User: The target is a Hedgehog/Intein (Hint) domain-containing protein from Alphaproteobacteria, possibly just one domain of it: MTNPFTNRVSSLSGPARDIAPVTPSDTADLPDAAIGLYVEAGGTVVLTTVRGQMRTVDVADFTILPVGVLRVHATGTTAAGIHAMVLA

The starting design is an 89-residue minibinder: SNQFVRNMEQLFGVLGGWIKGLAREHSQGMLDKKEIAHAIIVAQRILNVLDKVEERLKAMPPSKKVRKNLERVKELRRMANDLIAKLRS

Folding the sequences together gives this model.
């Protein structure tokens, strides 16, 4: 699956300076809002955006998803090695 | 595949940019003691990510693409280790 946000991924090299492992949760938001996700093993990611919208996204292995994320949900998420890219 | 190569280039570009930026800010005296401690944690997390990428690359059939990506991992690992050494000095 091609990442249609390729040019936006390069913008993450400026402000985001942490890549914290995520434990998906149906009940807890991320400790800090992410400005992107790094996904090591591809699959489905169920997430709530910073605008409060629940989205289901299919990603390939080693994908950077440049989206603002408040929560990565456990139910429905089959991707693994999910990391939050946050402002340090 | 081509998606894998593109994903590797994006990941390596982002991680490389962070390492270079932190090294530059440190050399310019822009990081306080707490920020230095955090930068070391980030560099260590980058090394962990690179370990997983390297593991996956080594499990793939040998190819020019795989060798190129393994060399990039080696370069980024060297940069991250150099950053940690500088932050600790």
């Amino acid at each position: 699956m091609t990442n249609p946000f390729t040019n936006r991924v390069s913008s993450l090299s400026g402000p985001a300076r942490d890549i914290a492992p995520v434990t998906p949760s149906d009940t807890a938001d991320l400790p800090d809002a992410a400005i992107g996700l790094y996904v090591e093993a591809g699959g489905t990611v169920v997430l709530t955006t910073v605008r409060g919208q629940m989205r289901t996204v299919d990603v390939a292995d080693f994908t950077i998803l440049p989206v603002g994320v408040l929560r990565v949900h456990a139910t429905g998420t089959t991707a693994a090695g999910i990391h939050a890219m946050v402002l340090a | 595949s081509n998606q894998f190569v593109r994903n590797m280039e994006q990941l390596f570009g982002v991680l490389g940019g962070w390492i270079k930026g932190l090294a530059r800010e440190h050399s310019q005296g822009m990081l306080d003691k707490k920020e230095i401690a955090h930068a070391i944690i980030v560099a260590q997390r980058i090394l962990n990510v690179l370990d997983k990428v390297e593991e996956r690359l080594k499990a793939m059939p040998p190819s020019k693409k795989v060798r190129k990506n393994l060399e990039r991992v080696k370069e980024l690992r060297r940069m991250a280790n150099d950053l940690i050494a500088k932050l600790r000095s």

How does it sit on the target?

Reply: Every structure and binding effect described here is computed rather than measured. The binder uses two helices. Along helix 1, Phe4, Asn7 and Met8 gather around target Phe62, Trp18 lies across target residues 16 to 19, and Glu25 pairs with target Arg17. Along helix 2, His38 and Arg45 engage target Asp18, while Val49, Lys52 and Arg56 meet target Tyr38, Glu40 and Asp61, respectively. Each round changes the template, meaning the best design so far.

User: Summarise the binding consequence of V42M.

Reply: Predicted binding is reduced. Binder Val42, in helix 2, rests against target Arg17 and Asp18, as does methionine. Elsewhere, binder Trp18 loses contact with target Asp18, and binder Gln10 gains one with target Ile64. The longer side chain may crowd a site that valine already fills, so Val42 stays.

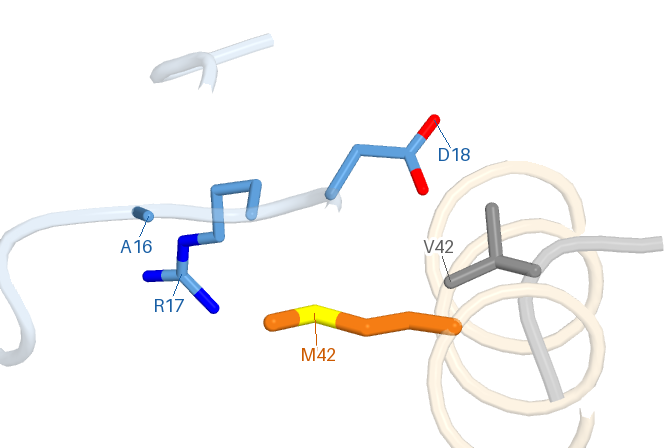
V42M is shown beside target Ala16, Arg17 and Asp18, with the old side chain gray, the new one orange and target residues blue. Throughout, dashed lines are the polar contacts of just the one model drawn; only those that persist from model to model count as bonds in the text.

User: Compared with the template, does Q10L improve binding?

Reply: No, predicted binding is on a par. Binder Gln10, in helix 1, only grazes target Ile64, whereas leucine settles against target Val9. That hydrophobic contact brings no evident benefit, and the change is not kept.

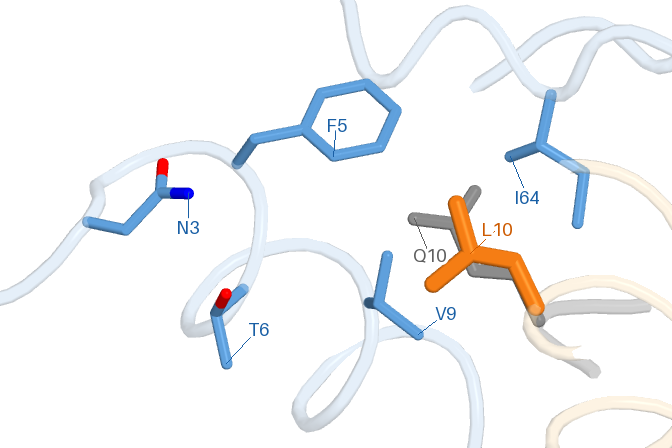
Q10L is shown with target residues including Val9 and Ile64.

User: Would ordering K52L give me a better binder than I have now?

Reply: No, a worse binder is predicted. Lys52, in binder helix 2, lies against target Glu40, but leucine hardly reaches target Glu40 or His83. A long, positively charged side chain probably suits this acidic neighbourhood better.

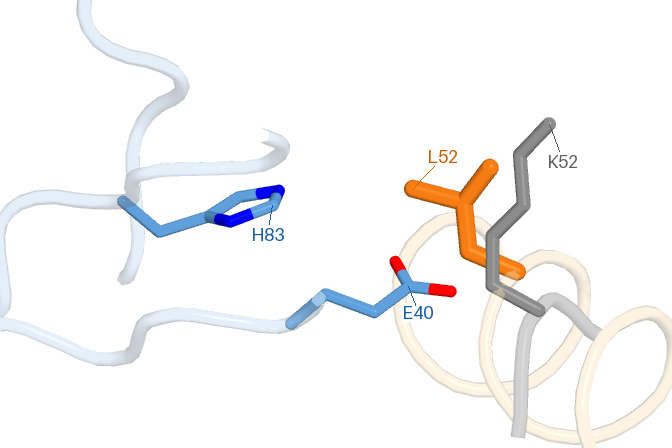
K52L is shown with target Glu40 and His83.

User: Quick sanity check on R56L: gain, loss, or wash?

Reply: A predicted wash. Arg56, in binder helix 2, forms a salt bridge with target Asp61 and leans on target Phe62. Leucine retains only the contact with the ring, which may be enough in this template. Arg56 stays.

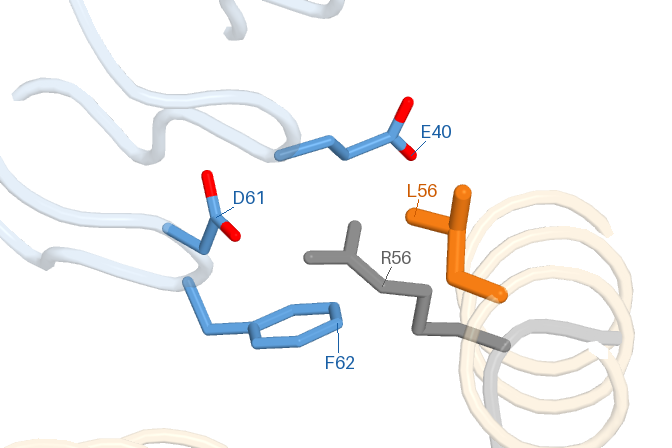
R56L is shown with target Glu40, Asp61 and Phe62.

User: Should I prioritize E25W when choosing which binders to make?

Reply: No, deprioritize it; predicted binding falls sharply. Glu25, in binder helix 1, makes a salt bridge with target Arg17. Tryptophan lies against target Gly14 and Pro15 instead, and the binder shifts, with its Gln10 now meeting target Ile64. The charge pair likely helps hold the helix in place, a job a bulky neutral ring would do poorly.

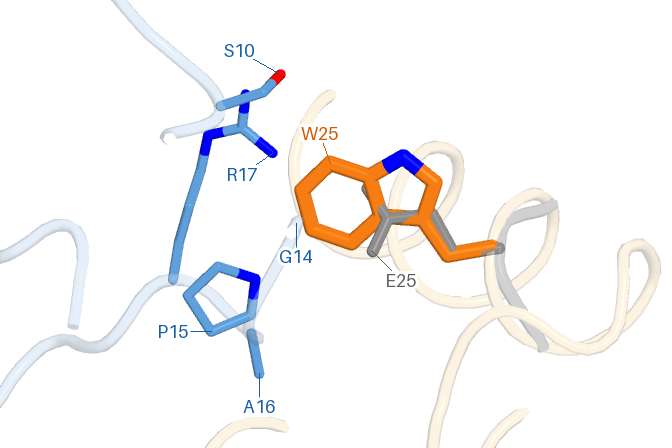
E25W is shown near target Gly14, Pro15 and Arg17, with the old binder laid onto the new pose.

User: Sum up what Q10N does to binding.

Reply: Predicted binding is unaltered. Like glutamine, the shorter asparagine merely brushes target Ile64, so neither amide seems to contribute much at this binder position.

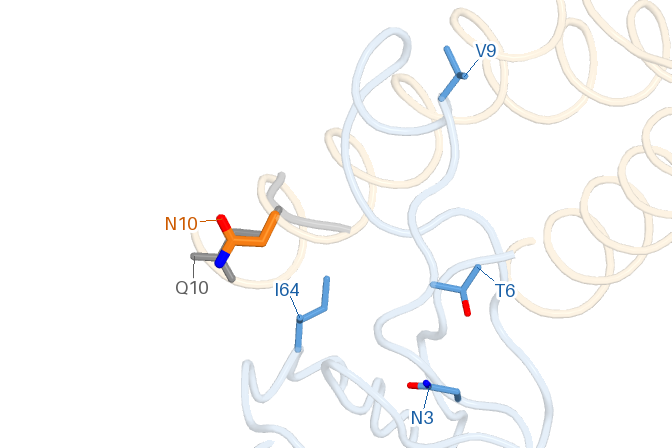
Q10N is shown with target Asn3, Thr6, Val9 and Ile64.

User: Does the V49K version bind better than the template?

Reply: No, modelled binding declines. Val49, in binder helix 2, nestles against target Ile19 and Tyr38. Lysine gives up the tyrosine contact while adding a salt bridge to target Glu40 and a hydrogen bond to target His83. Binder Arg45 also loses touch with target Ala20. The new polar bonds apparently do not repay the cost of putting a charge in a hydrophobic patch.

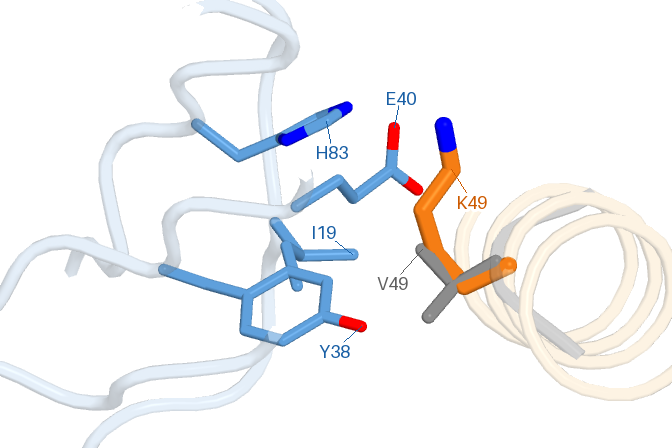
V49K is shown with target Ile19, Tyr38, Glu40 and His83.

User: Would K52R be a better binder to order?

Reply: No, an equivalent one is expected. Arginine preserves lysine's contact with target Glu40, adds a salt bridge to it and hydrogen-bonds to target His83. The extra bonds bring no clear advantage, suggesting that either long, positive side chain serves. The template keeps Lys52.

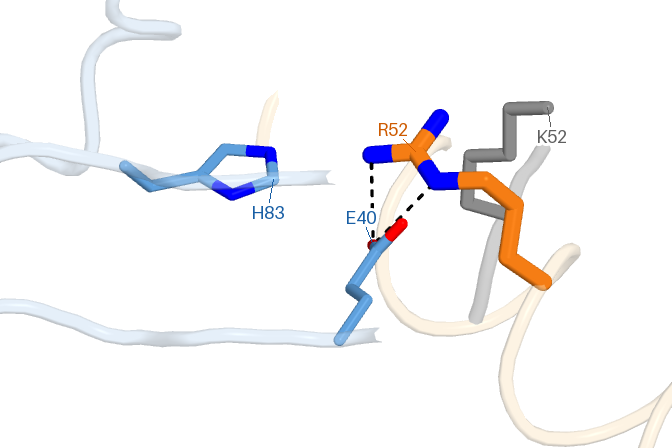
K52R is shown with target Glu40 and His83.

User: Quick check on N7S: gain, loss, or wash?

Reply: A predicted loss. Asn7, in binder helix 1, hydrogen-bonds to target Thr63 and the backbone of target Asp61 while resting on target Phe62. Serine makes neither bond and only skims the surface. Although also polar, it is probably too short to replace the amide.

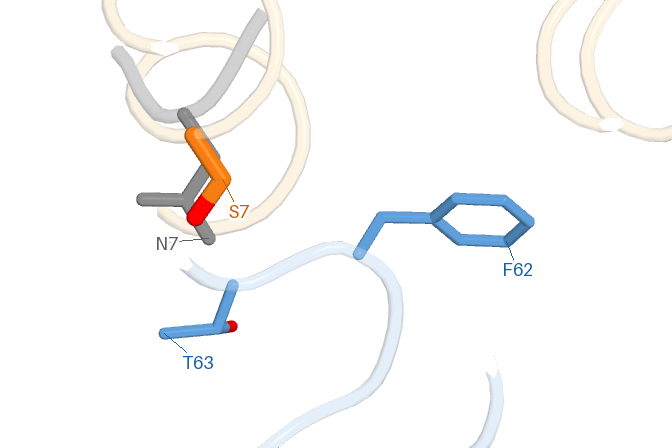
N7S is shown near target Phe62 and Thr63, with the old binder laid onto the new pose.

User: Does Q10A deserve priority?

Reply: Not particularly; computed binding is unchanged. Alanine, like glutamine, makes only glancing contact with target Ile64. Together with the leucine and asparagine rounds, this suggests a tolerant position at the edge of the interface.

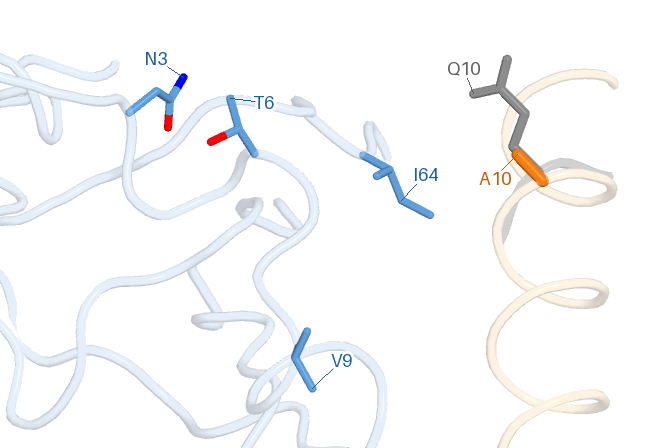
Q10A is shown with target Asn3, Thr6, Val9 and Ile64.

User: Summarise the effect of R6H on binding.

Reply: Binding is predicted to be unaltered. Neither arginine nor histidine makes lasting contact with the target from this spot in binder helix 1. The starting design remains the template.

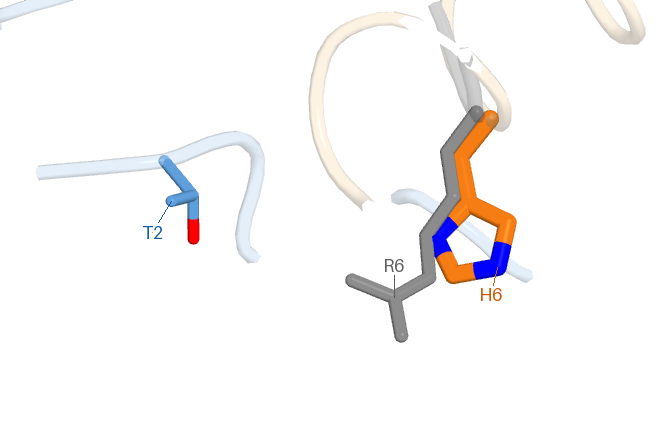
R6H is shown with target Thr2.

User: Against the template, does F4T improve binding?

Reply: Yes, predicted binding improves. Phe4, near the start of binder helix 1, touches target Phe62, and so does threonine, so the contacts do not explain the gain. A smaller side chain may simply fit more easily beside that ring. F4T is carried into the template.

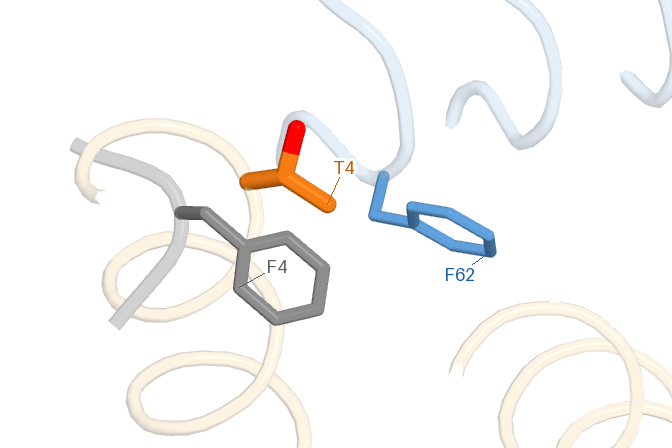
F4T is shown near target Phe62, with the old binder laid onto the new pose.

User: Would ordering L31K on this template get me a better binder?

Reply: No, the prediction is an equivalent binder. Leu31, in a binder loop, touches target Pro15, while lysine finds no stable partner. That hydrophobic contact appears dispensable, and the template stays as it is.

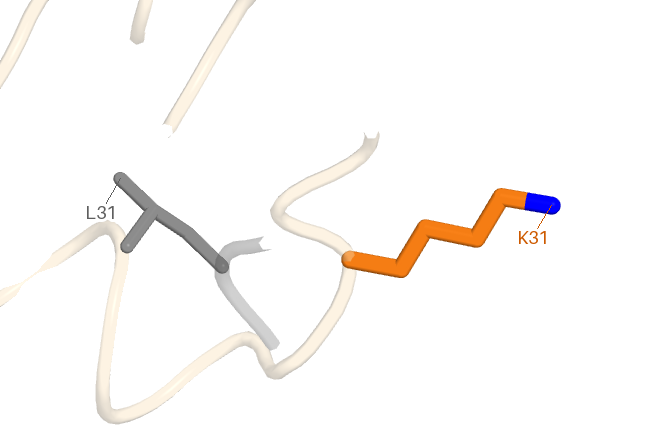
L31K is shown with the old binder laid onto the new pose and no target residue close enough to draw.

User: Is V14Y a gain, a loss, or a wash?

Reply: A wash, as modelled. Val14, in binder helix 1, sits against target Ile64, and tyrosine reaches target Met85 as well. The binder shifts, and its Leu22 meets target Ala16. The larger ring seems to be accommodated without net benefit, so Val14 stays.

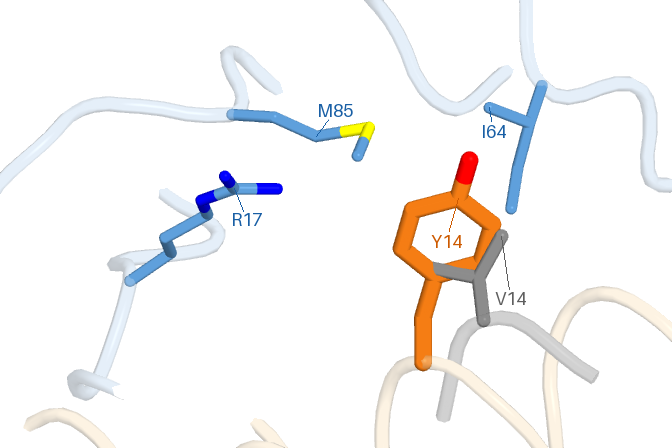
V14Y is shown with target Arg17, Ile64 and Met85.

User: Should I put R56I high on my list?

Reply: No, move it down; predicted binding drops steeply. Isoleucine keeps arginine's contact with target Phe62 but loses the salt bridge to target Asp61. Leucine loses that bridge too, without penalty in the starting design, so the bridge alone cannot explain this. Isoleucine's branching near the backbone may fit the helix poorly, or the bridge may matter more with binder Thr4 present.

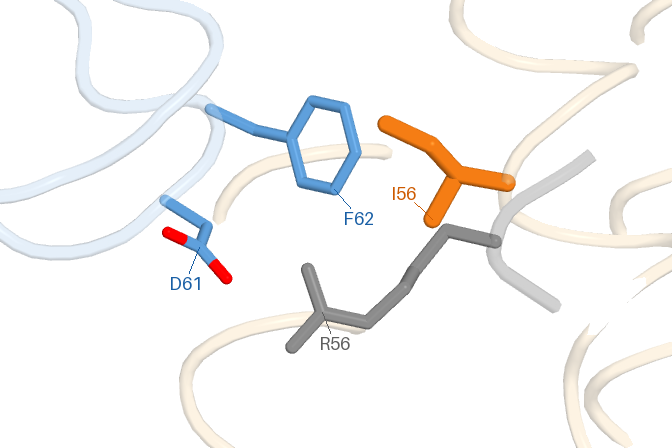
R56I is shown with target Asp61 and Phe62.

User: What is the binding consequence of W18I?

Reply: Predicted binding is enhanced. In the template, Trp18 of helix 1 covers target Arg17, Asp18, Ile19 and Met85, whereas isoleucine sits on target Ala16, Arg17 and Ile19. Binder Gln10, Val14 and Val49 gain contacts with target Ile64, Met85 and His83, respectively, while binder Leu11 leaves target Ile64 and binder Val42 leaves target Arg17. A more compact hydrophobic residue may let both helices settle better. W18I joins F4T in the template.

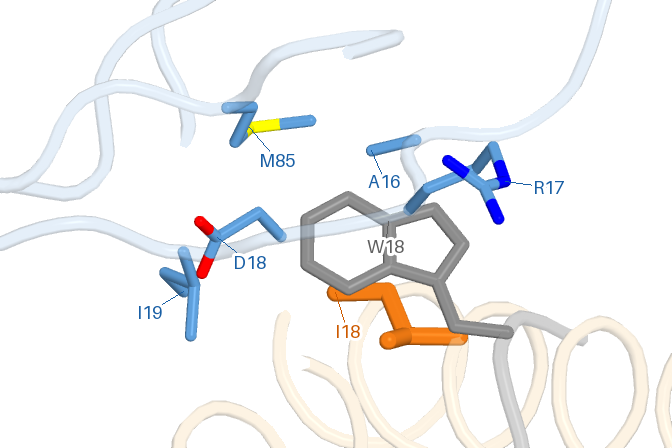
W18I is shown with target Ala16, Arg17, Asp18, Ile19 and Met85.

User: Compared with this template, does R56L improve binding?

Reply: No, computed binding declines. Leucine again holds on to target Phe62 and forfeits the salt bridge to target Asp61. Since the same change is neutral in the starting design, the value of that bridge may depend on how the rest of the binder sits. Binder Arg56 stays.

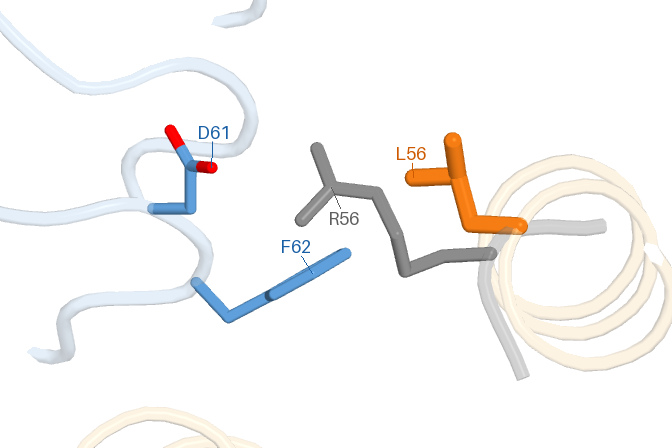
R56L is shown with target Asp61 and Phe62.

User: Which design comes out best overall?

Reply: F4T+W18I, which is predicted to bind far better than the start and has a confidently modelled interface. Its sequence is: SNQTVRNMEQLFGVLGGIIKGLAREHSQGMLDKKEIAHAIIVAQRILNVLDKVEERLKAMPPSKKVRKNLERVKELRRMANDLIAKLRS

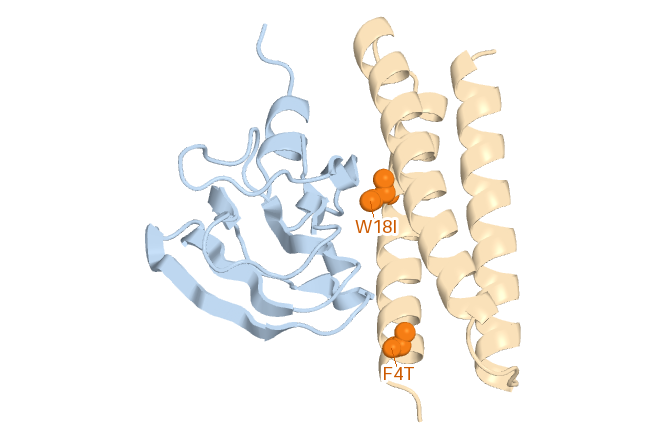
The whole complex is shown with the target pale blue, the binder pale orange and the side chains changed by F4T+W18I as orange spheres.

User: What does this target want from a binder?

Reply: The predictions favor a compact hydrophobic centre flanked by polar anchors. In the centre, binder Leu11, Val14, Ile18 and Val49 cover the target surface around Ile19, Tyr38, Ile64 and Met85. Isoleucine is preferred to tryptophan at binder position 18, and valine to methionine at 42. Around target Phe62, they favor threonine over phenylalanine at binder position 4, and an asparagine at 7 that can reach the target backbone.

The charged anchors are binder Glu25, which pairs with target Arg8 and Arg17 in the best design, lysine or arginine at binder position 52 beside target Glu40, and binder Arg56 against target Asp61. Binder His38 and Arg45 hold target Asp18, though no round tests them. Binder positions 6, 10, 14 and 31 tolerate the changes tried, without predicted gain.

On the binder, the predictions argue most strongly against tryptophan at 25 and isoleucine at 56. They also disfavor serine at 7, lysine at 49, leucine at 52 and, once Thr4 and Ile18 are in place, leucine at 56.